# Nanobody mutations against a DUF1843 domain-containing protein

Target, a DUF1843 domain-containing protein: MKNFANAEFSPEVIDLMTIALEAAVATLPEPVHSSHVNALAESILRTAGAGERDILNLQRIALMELQLATRN

Starting nanobody, numbered sequentially along the chain: QVQLVESGGGLVQPGGSLRLSCAASGSIDHILAMGWYRQAPGEQRESVASMAGNGFTEYADSVKGRFTISRDNAKNTVALQMNSLKPEDTAVYYCHAIVITYMTIGSYWGQGTQVTVSS

A model of the two together, with the target as the first chain:
Amino acid sequence: MKNFANAEFSPEVIDLMTIALEAAVATLPEPVHSSHVNALAESILRTAGAGERDILNLQRIALMELQLATRN
Amino acid sequence: QVQLVESGGGLVQPGGSLRLSCAASGSIDHILAMGWYRQAPGEQRESVASMAGNGFTEYADSVKGRFTISRDNAKNTVALQMNSLKPEDTAVYYCHAIVITYMTIGSYWGQGTQVTVSS
């Protein structure tokens, strides 16, 4: 549990979540839709909330979840 | 460049109710989560209730069935309805939000509002 009197995420974890988001978005074809950016960020938040701290894993899981969400 | 402003705190008797409100303003592209935390003197801040952008809610076990979080997306506002208040609910309650601005994820806190449940 992160507990710098802040709650869920330390500033360091927030930063790595942003790095993962930027990396994931960079792999998307242009134009990048805001709905896709939001979905990636929601996945990263959920996955980091479950304890994941590896930027590559955050990025890869987010891209996989986006691919699954855009099927159908 | 995001501000959270809480309101609705105060003094109430055990068994009473309060409604807290928090409004987010500033450079916000999307709100990923908003929620409420509380801290009593000498204790660590603890999560009370949260709502993700998709509407999923979570509550601390100690408040389930008594507190309800709700959100008005049009106003970037979250509220906490607190019923059946107990002395152990006495704390400073903080609004918290996780947002996206320009693909940057940010975490923001309000200044806090005091809730005192006096027996």

All structures and effects described here are computational predictions of the binding interface, not measurements.

## I105->Y + S107->I

I105->Y + S107->I is strongly disfavored by the calculation. In the starting binder's CDR3, I105 nestles against target I14, M17 and L21 and makes a backbone hydrogen bond to target T18, while S107 touches target I14. The mutant cannot be placed reliably. Larger side chains may crowd this hydrophobic helix face, though either mutation could be responsible. The starting design remains the running best.

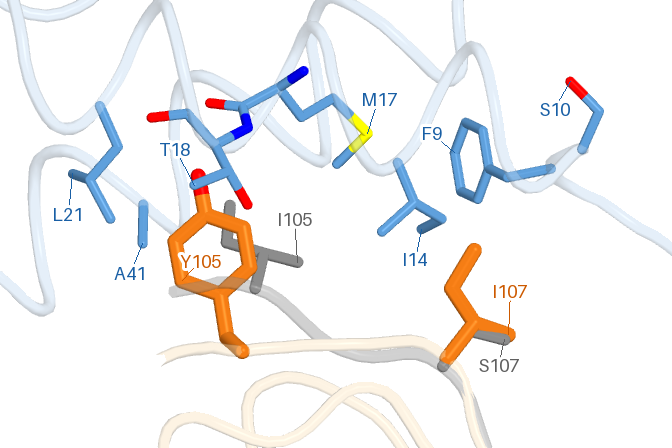
I105->Y + S107->I laid onto the earlier pose near target I14, M17, T18 and L21, with old side chains gray, new ones orange and target residues blue. Here and below, any dashes link polar atoms that lie close in one sampled model; some don't hold up in repeat predictions, and the text doesn't count them.

## N54->E + T104->R

N54->E + T104->R is predicted to improve binding. In CDR3, R104 keeps the threonine's contact with target T18 and adds a salt bridge to target E22, a turn further along the helix. Position 54 in CDR2 has no consistent contact before or after, so the new charge pair is the likelier explanation. Both mutations enter the running best.

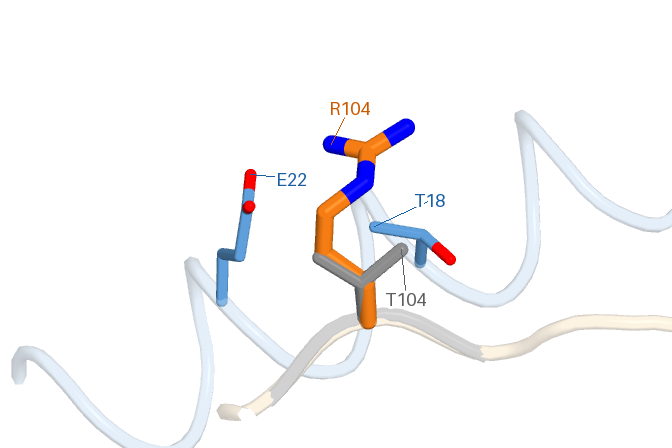
T104->R with target T18 and E22.

## I100->Y + M103->Y

With I100->Y + M103->Y, the design is predicted to bind worse. In CDR3, I100 rests against target A41; Y100 also reaches target L21, V37 and N38, hydrogen bonding to N38. Y103 adds target V37 to the methionine's contact with V25, and binder F56 meets target F4. These gains do not explain the decline, although two bulky rings might fit with some strain. Neither mutation is kept.

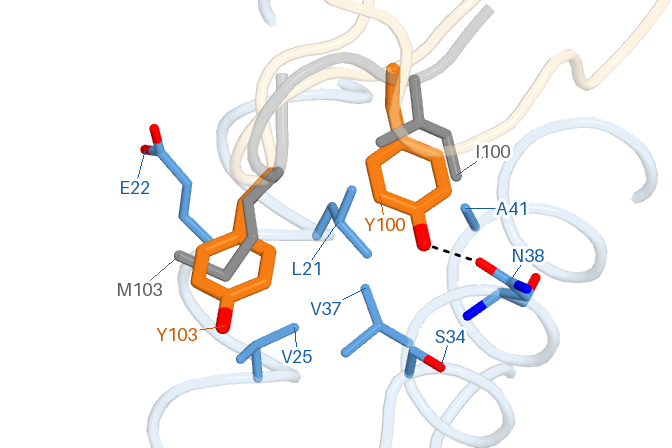
I100->Y + M103->Y among target L21, V25, V37, N38 and A41.

## E54->I + I98->L + I100->L

The predicted effect of E54->I + I98->L + I100->L is neutral. Position 54 still has no lasting partner, and L98 in CDR3 touches target F9 as isoleucine does. L100 extends from target A41 to V37 and N38. Elsewhere, binder H30 settles against target E42, while I105 loses target L21. Exchanging these similar aliphatic shapes seems only to redistribute contacts, and the running best stands.

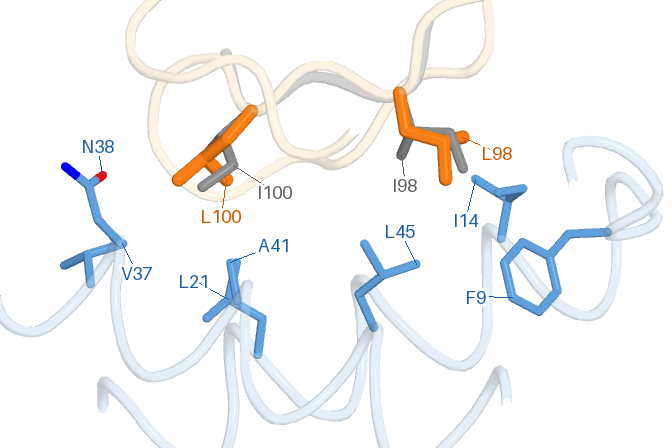
I100->L + I98->L near target F9, V37, N38 and A41.

## L32->R + E54->D + S107->K

L32->R + E54->D + S107->K is predicted to impair binding severely, and no dependable pose emerges. In the running best, L32 in CDR1 lies against target A41 and E42, S107 meets target I14, and E54 has no regular partner. Arginine and lysine would bring long, charged side chains to partly hydrophobic surfaces, where shedding water is costly. That is a plausible cause, but the mutations cannot be separated, and all are dropped.

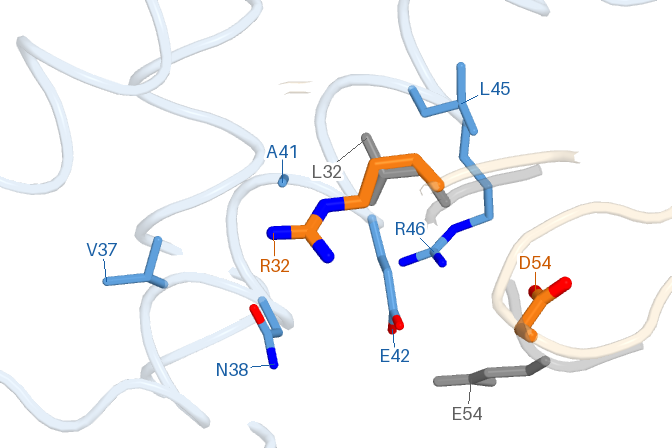
L32->R + E54->D laid onto the earlier pose near target A41, E42, L45 and R46.

## H30->Y + M103->L

The calculation favors H30->Y + M103->L. In CDR1, Y30 preserves the histidine's contact with target N38 and hydrogen bond to target E42, and also leans against E42. L103 reaches target V37 as well as V25, a nonpolar pair well suited to leucine. Y103 touched the same valines in a disfavored design, so reaching them is not enough by itself. Either mutation may supply the gain, and both join the running best.

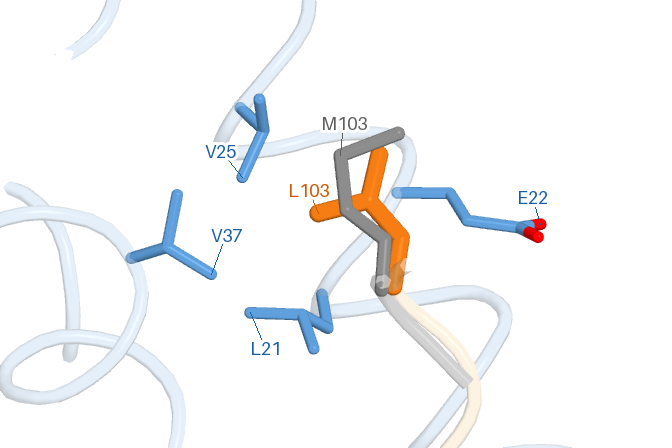
M103->L near target V25 and V37.

## F56->I + I100->V

F56->I + I100->V leaves predicted binding about the same. Neither residue at CDR2 position 56 engages the target consistently. The shorter V100 only grazes target L21 and A41, where isoleucine sits firmly against A41, suggesting that position 100 need not be tightly filled. The running best is unchanged.

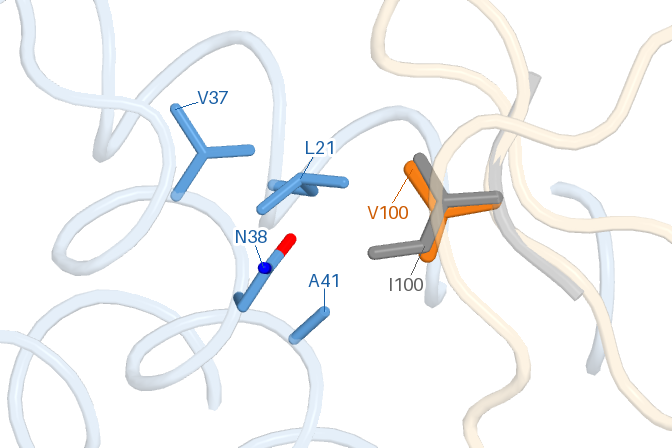
I100->V near target L21 and A41.

## Y30->S + A33->L

For Y30->S + A33->L, the predicted effect is negative. S30 hydrogen bonds to target N38 but gives up the ring's packing and the bond to target E42. Also in CDR1, A33 only brushes target L45, whereas L33 engages both L45 and F4. Binder Y37, S47 and E58 gain contacts with target E8, A5 and F4, respectively. Losing the tyrosine probably outweighs these additions, and the pair is set aside.

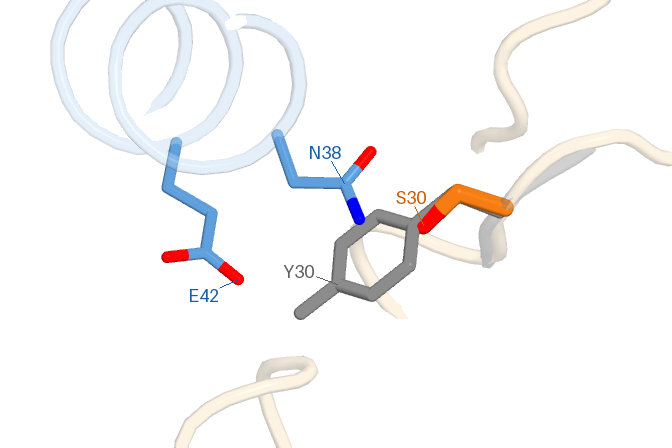
Y30->S beside target N38 and E42.

## A33->L + A52->T + G53->S

A33->L + A52->T + G53->S is predicted to bind better. L33 again reaches the hydrophobic target residues F4 and L45, this time with binder Y30 intact. In CDR2, T52 meets target F4 where alanine had no stable contact, and S53 turns glycine's faint touch on target E42 into a hydrogen bond. Binder E54 now lies against target E42 and R46.

The mutations share the credit, and all enter the running best. The result also supports the inference that Y30->S caused the previous decline.

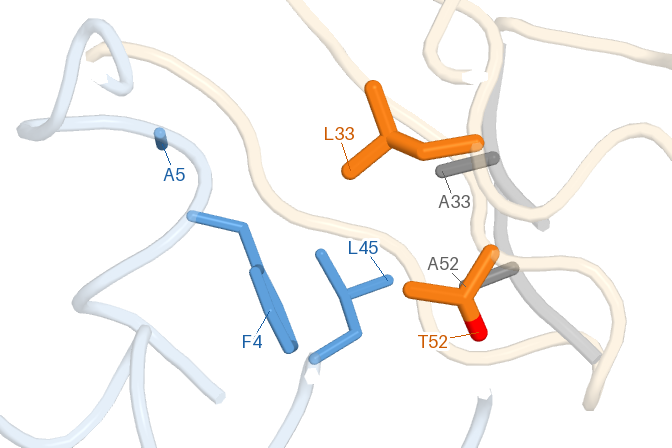
A33->L + A52->T with target F4, A5 and L45.

## F56->I + E58->N

The calculation is essentially indifferent to F56->I + E58->N. I56 loses the phenylalanine's glancing contact with target R46. Nearby in CDR2, N58 touches target A5 where E58 touched F4, and binder L33 also loses F4. This edge of the interface appears adaptable. The running best stays.

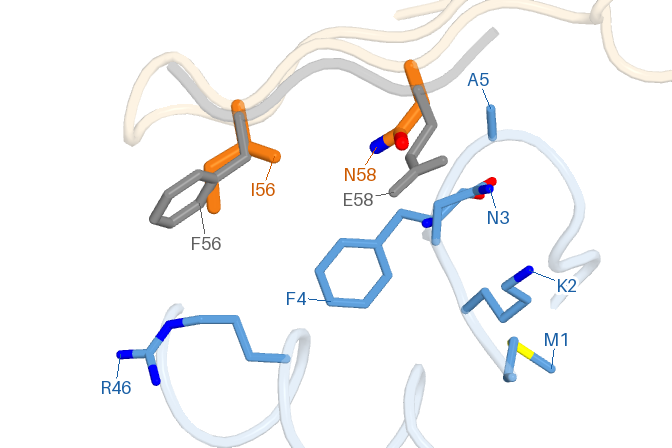
E58->N + F56->I near target F4, A5 and R46.

## L32->G + T52->D

L32->G + T52->D has a strongly negative predicted effect. Glycine abandons the leucine's contacts with target A41 and E42 and merely skims L45, while D52 lacks the threonine's contact with target F4. Binder L33 loses target L45 and R104 slips off target T18, although I98 gains L45. Removing the leucine may leave a gap and loosen CDR1, and aspartate is a poor partner for a phenyl ring. Neither mutation is carried forward.

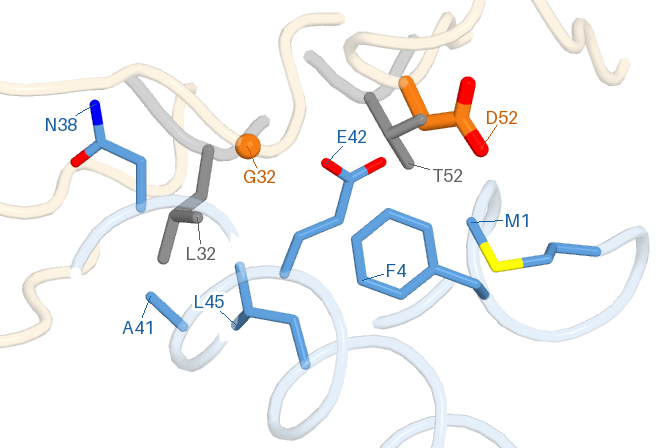
L32->G + T52->D near target F4, A41, E42 and L45.

## L103->M + I105->D + S107->T

L103->M + I105->D + S107->T is predicted to bind far worse, and the nanobody adopts a different pose. M103 leaves target V25 and V37 for a backbone hydrogen bond to N3. D105 abandons target I14, M17, T18 and L21 for F9 and L45, while T107 moves from target I14 to the fringe of E42.

Methionine was tolerated at 103 earlier, and serine to threonine is a modest step. The likeliest cause is therefore the charge at 105, which would face a hydrophobic patch in the old pose. The running best is retained.

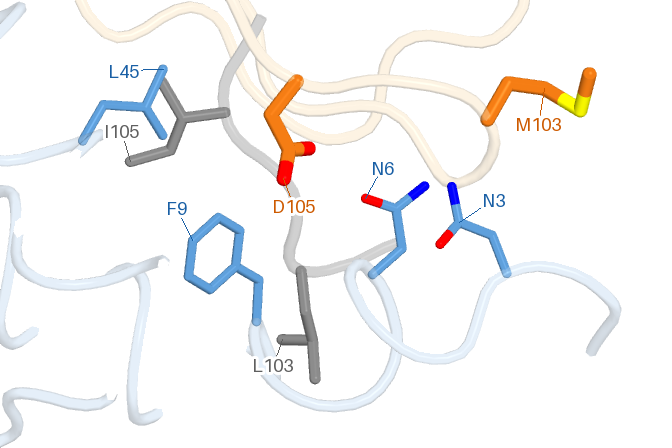
I105->D + L103->M near target N3, F9 and L45, with the old binder laid onto the new pose.

## F56->Y + E58->Q

Predicted binding hardly changes with F56->Y + E58->Q. Y56 brushes target R46 just as phenylalanine does. Q58 lacks the glutamate's contact with target F4, and binder L33 loses F4 too. These contacts again look dispensable, as does the charge at 58. The design does not replace the running best.

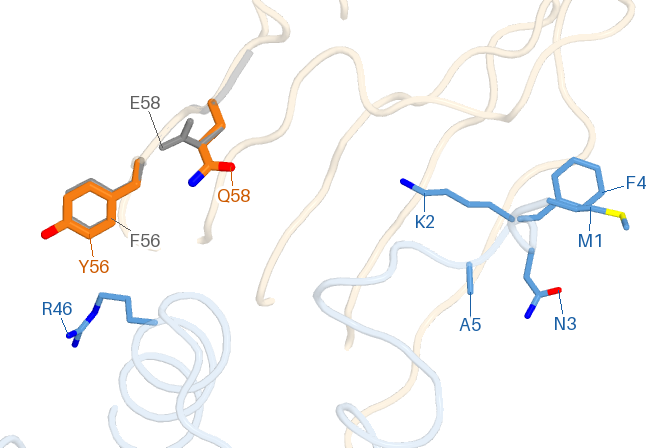
E58->Q + F56->Y near target F4 and R46.

## L32->F + F56->Y

The calculation heavily disfavors L32->F + F56->Y. F32 keeps target E42, loses A41 and spreads to M1, F4 and L45, while Y56 shifts from target R46 to M1. Around them, binder Y30 no longer leans on target E42, S53 loses its hydrogen bond to E42, and L33 loses target L45. Since Y56 was tolerated in the preceding design, the ring at 32 is the probable cause, apparently disturbing its neighbors' fit. Both mutations are discarded.

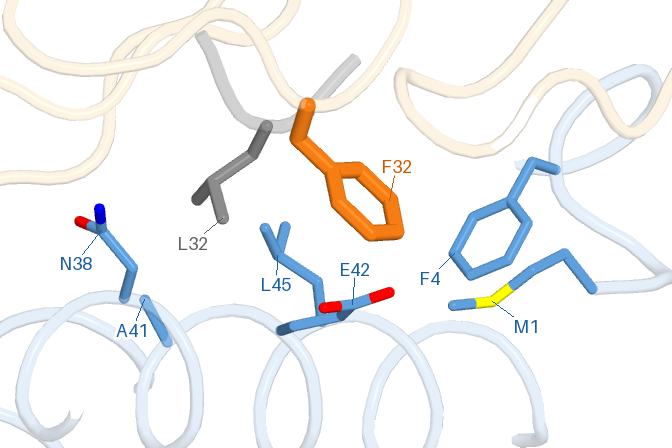
L32->F among target M1, F4, A41, E42 and L45.

## T52->S + I100->V + R104->K

T52->S + I100->V + R104->K has little predicted effect. S52 loses target F4, V100 again only grazes target L21 and A41, and binder L33 loses target L45. K104 gives up target T18, against which binder I105 now rests, but keeps the salt bridge to target E22. A positive charge at 104 thus seems more important than arginine's particular shape. The running best holds.

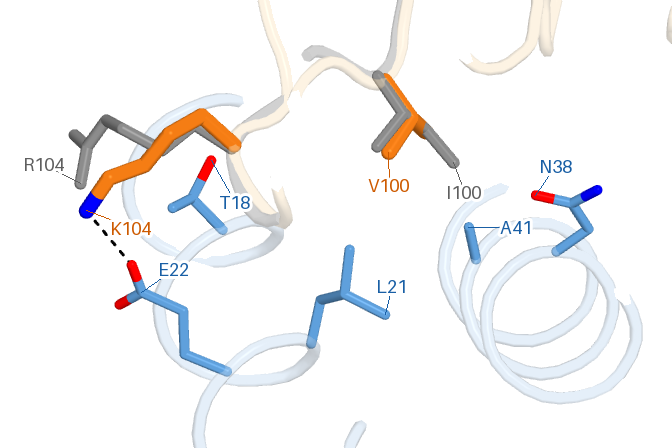
R104->K + I100->V near target T18, L21, E22 and A41.

## F56->Q + I98->V + I100->V

With F56->Q + I98->V + I100->V, the design is predicted to bind about as well as the running best. Q56 drops the faint contact with target R46, V98 still reaches target F9, and V100 sits loosely by target L21 and A41. Binder L33 loses target F4. Smaller aliphatic residues appear sufficient at 98 and 100, but none of these mutations is adopted.

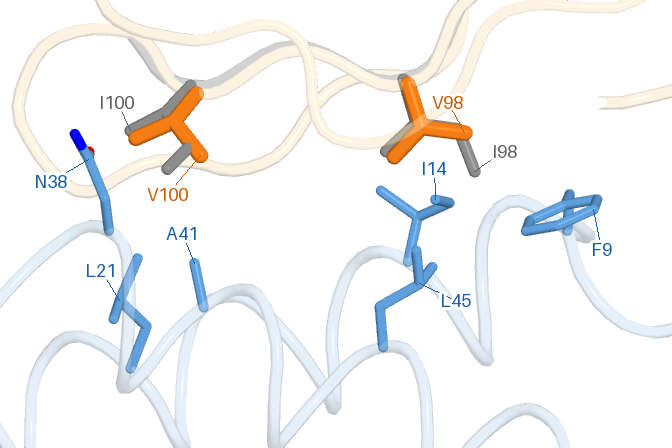
I98->V + I100->V near target F9, L21 and A41.

## The final design

The best design overall carries H30->Y + A33->L + A52->T + G53->S + N54->E + M103->L + T104->R. It is predicted to bind far better than the start, with a confidently modelled interface. In this complex, binder E54 forms a salt bridge with target R46, though it also lies close to the like charge of target E42. Framework S47 hydrogen bonds to the backbone of target A5.

Final sequence: QVQLVESGGGLVQPGGSLRLSCAASGSIDYILLMGWYRQAPGEQRESVASMTSEGFTEYADSVKGRFTISRDNAKNTVALQMNSLKPEDTAVYYCHAIVITYLRIGSYWGQGTQVTVSS

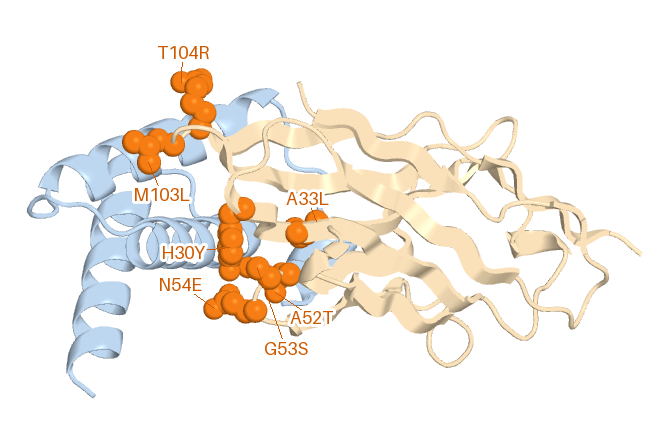
The whole final complex, with the target pale blue, the binder pale orange and side chains that differ from the start as orange spheres.

## What this target wants from a binder

The predictions favor aliphatic side chains against the target's hydrophobic patches, with polar partners for its glutamates. Because mutations came in groups, each position's role is an inference.

In CDR3, the favored arrangement is I105 against target I14, M17 and L21, a small serine at 107, leucine at 103 against target V25 and V37, and arginine or lysine at 104 for target E22. In CDR1 and CDR2, it is L32 against target A41 and E42, with Y30 and S53 hydrogen bonding to E42. Binder L33 and T52 cover target F4, and L33 also meets L45, though these contacts can lapse with little predicted cost.

There is more freedom at binder 56 and 58, and isoleucine, leucine or valine serves at 98 and 100. The predictions argue against replacing L32 with glycine, arginine or phenylalanine, putting aspartate or tyrosine at 105, shrinking Y30 to serine, or pairing tyrosines at 100 and 103. Aspartate at 52 and bulky residues at 107 are also suspect. Extra contacts alone do not ensure better predicted binding, especially when a larger side chain disrupts those its neighbors already make.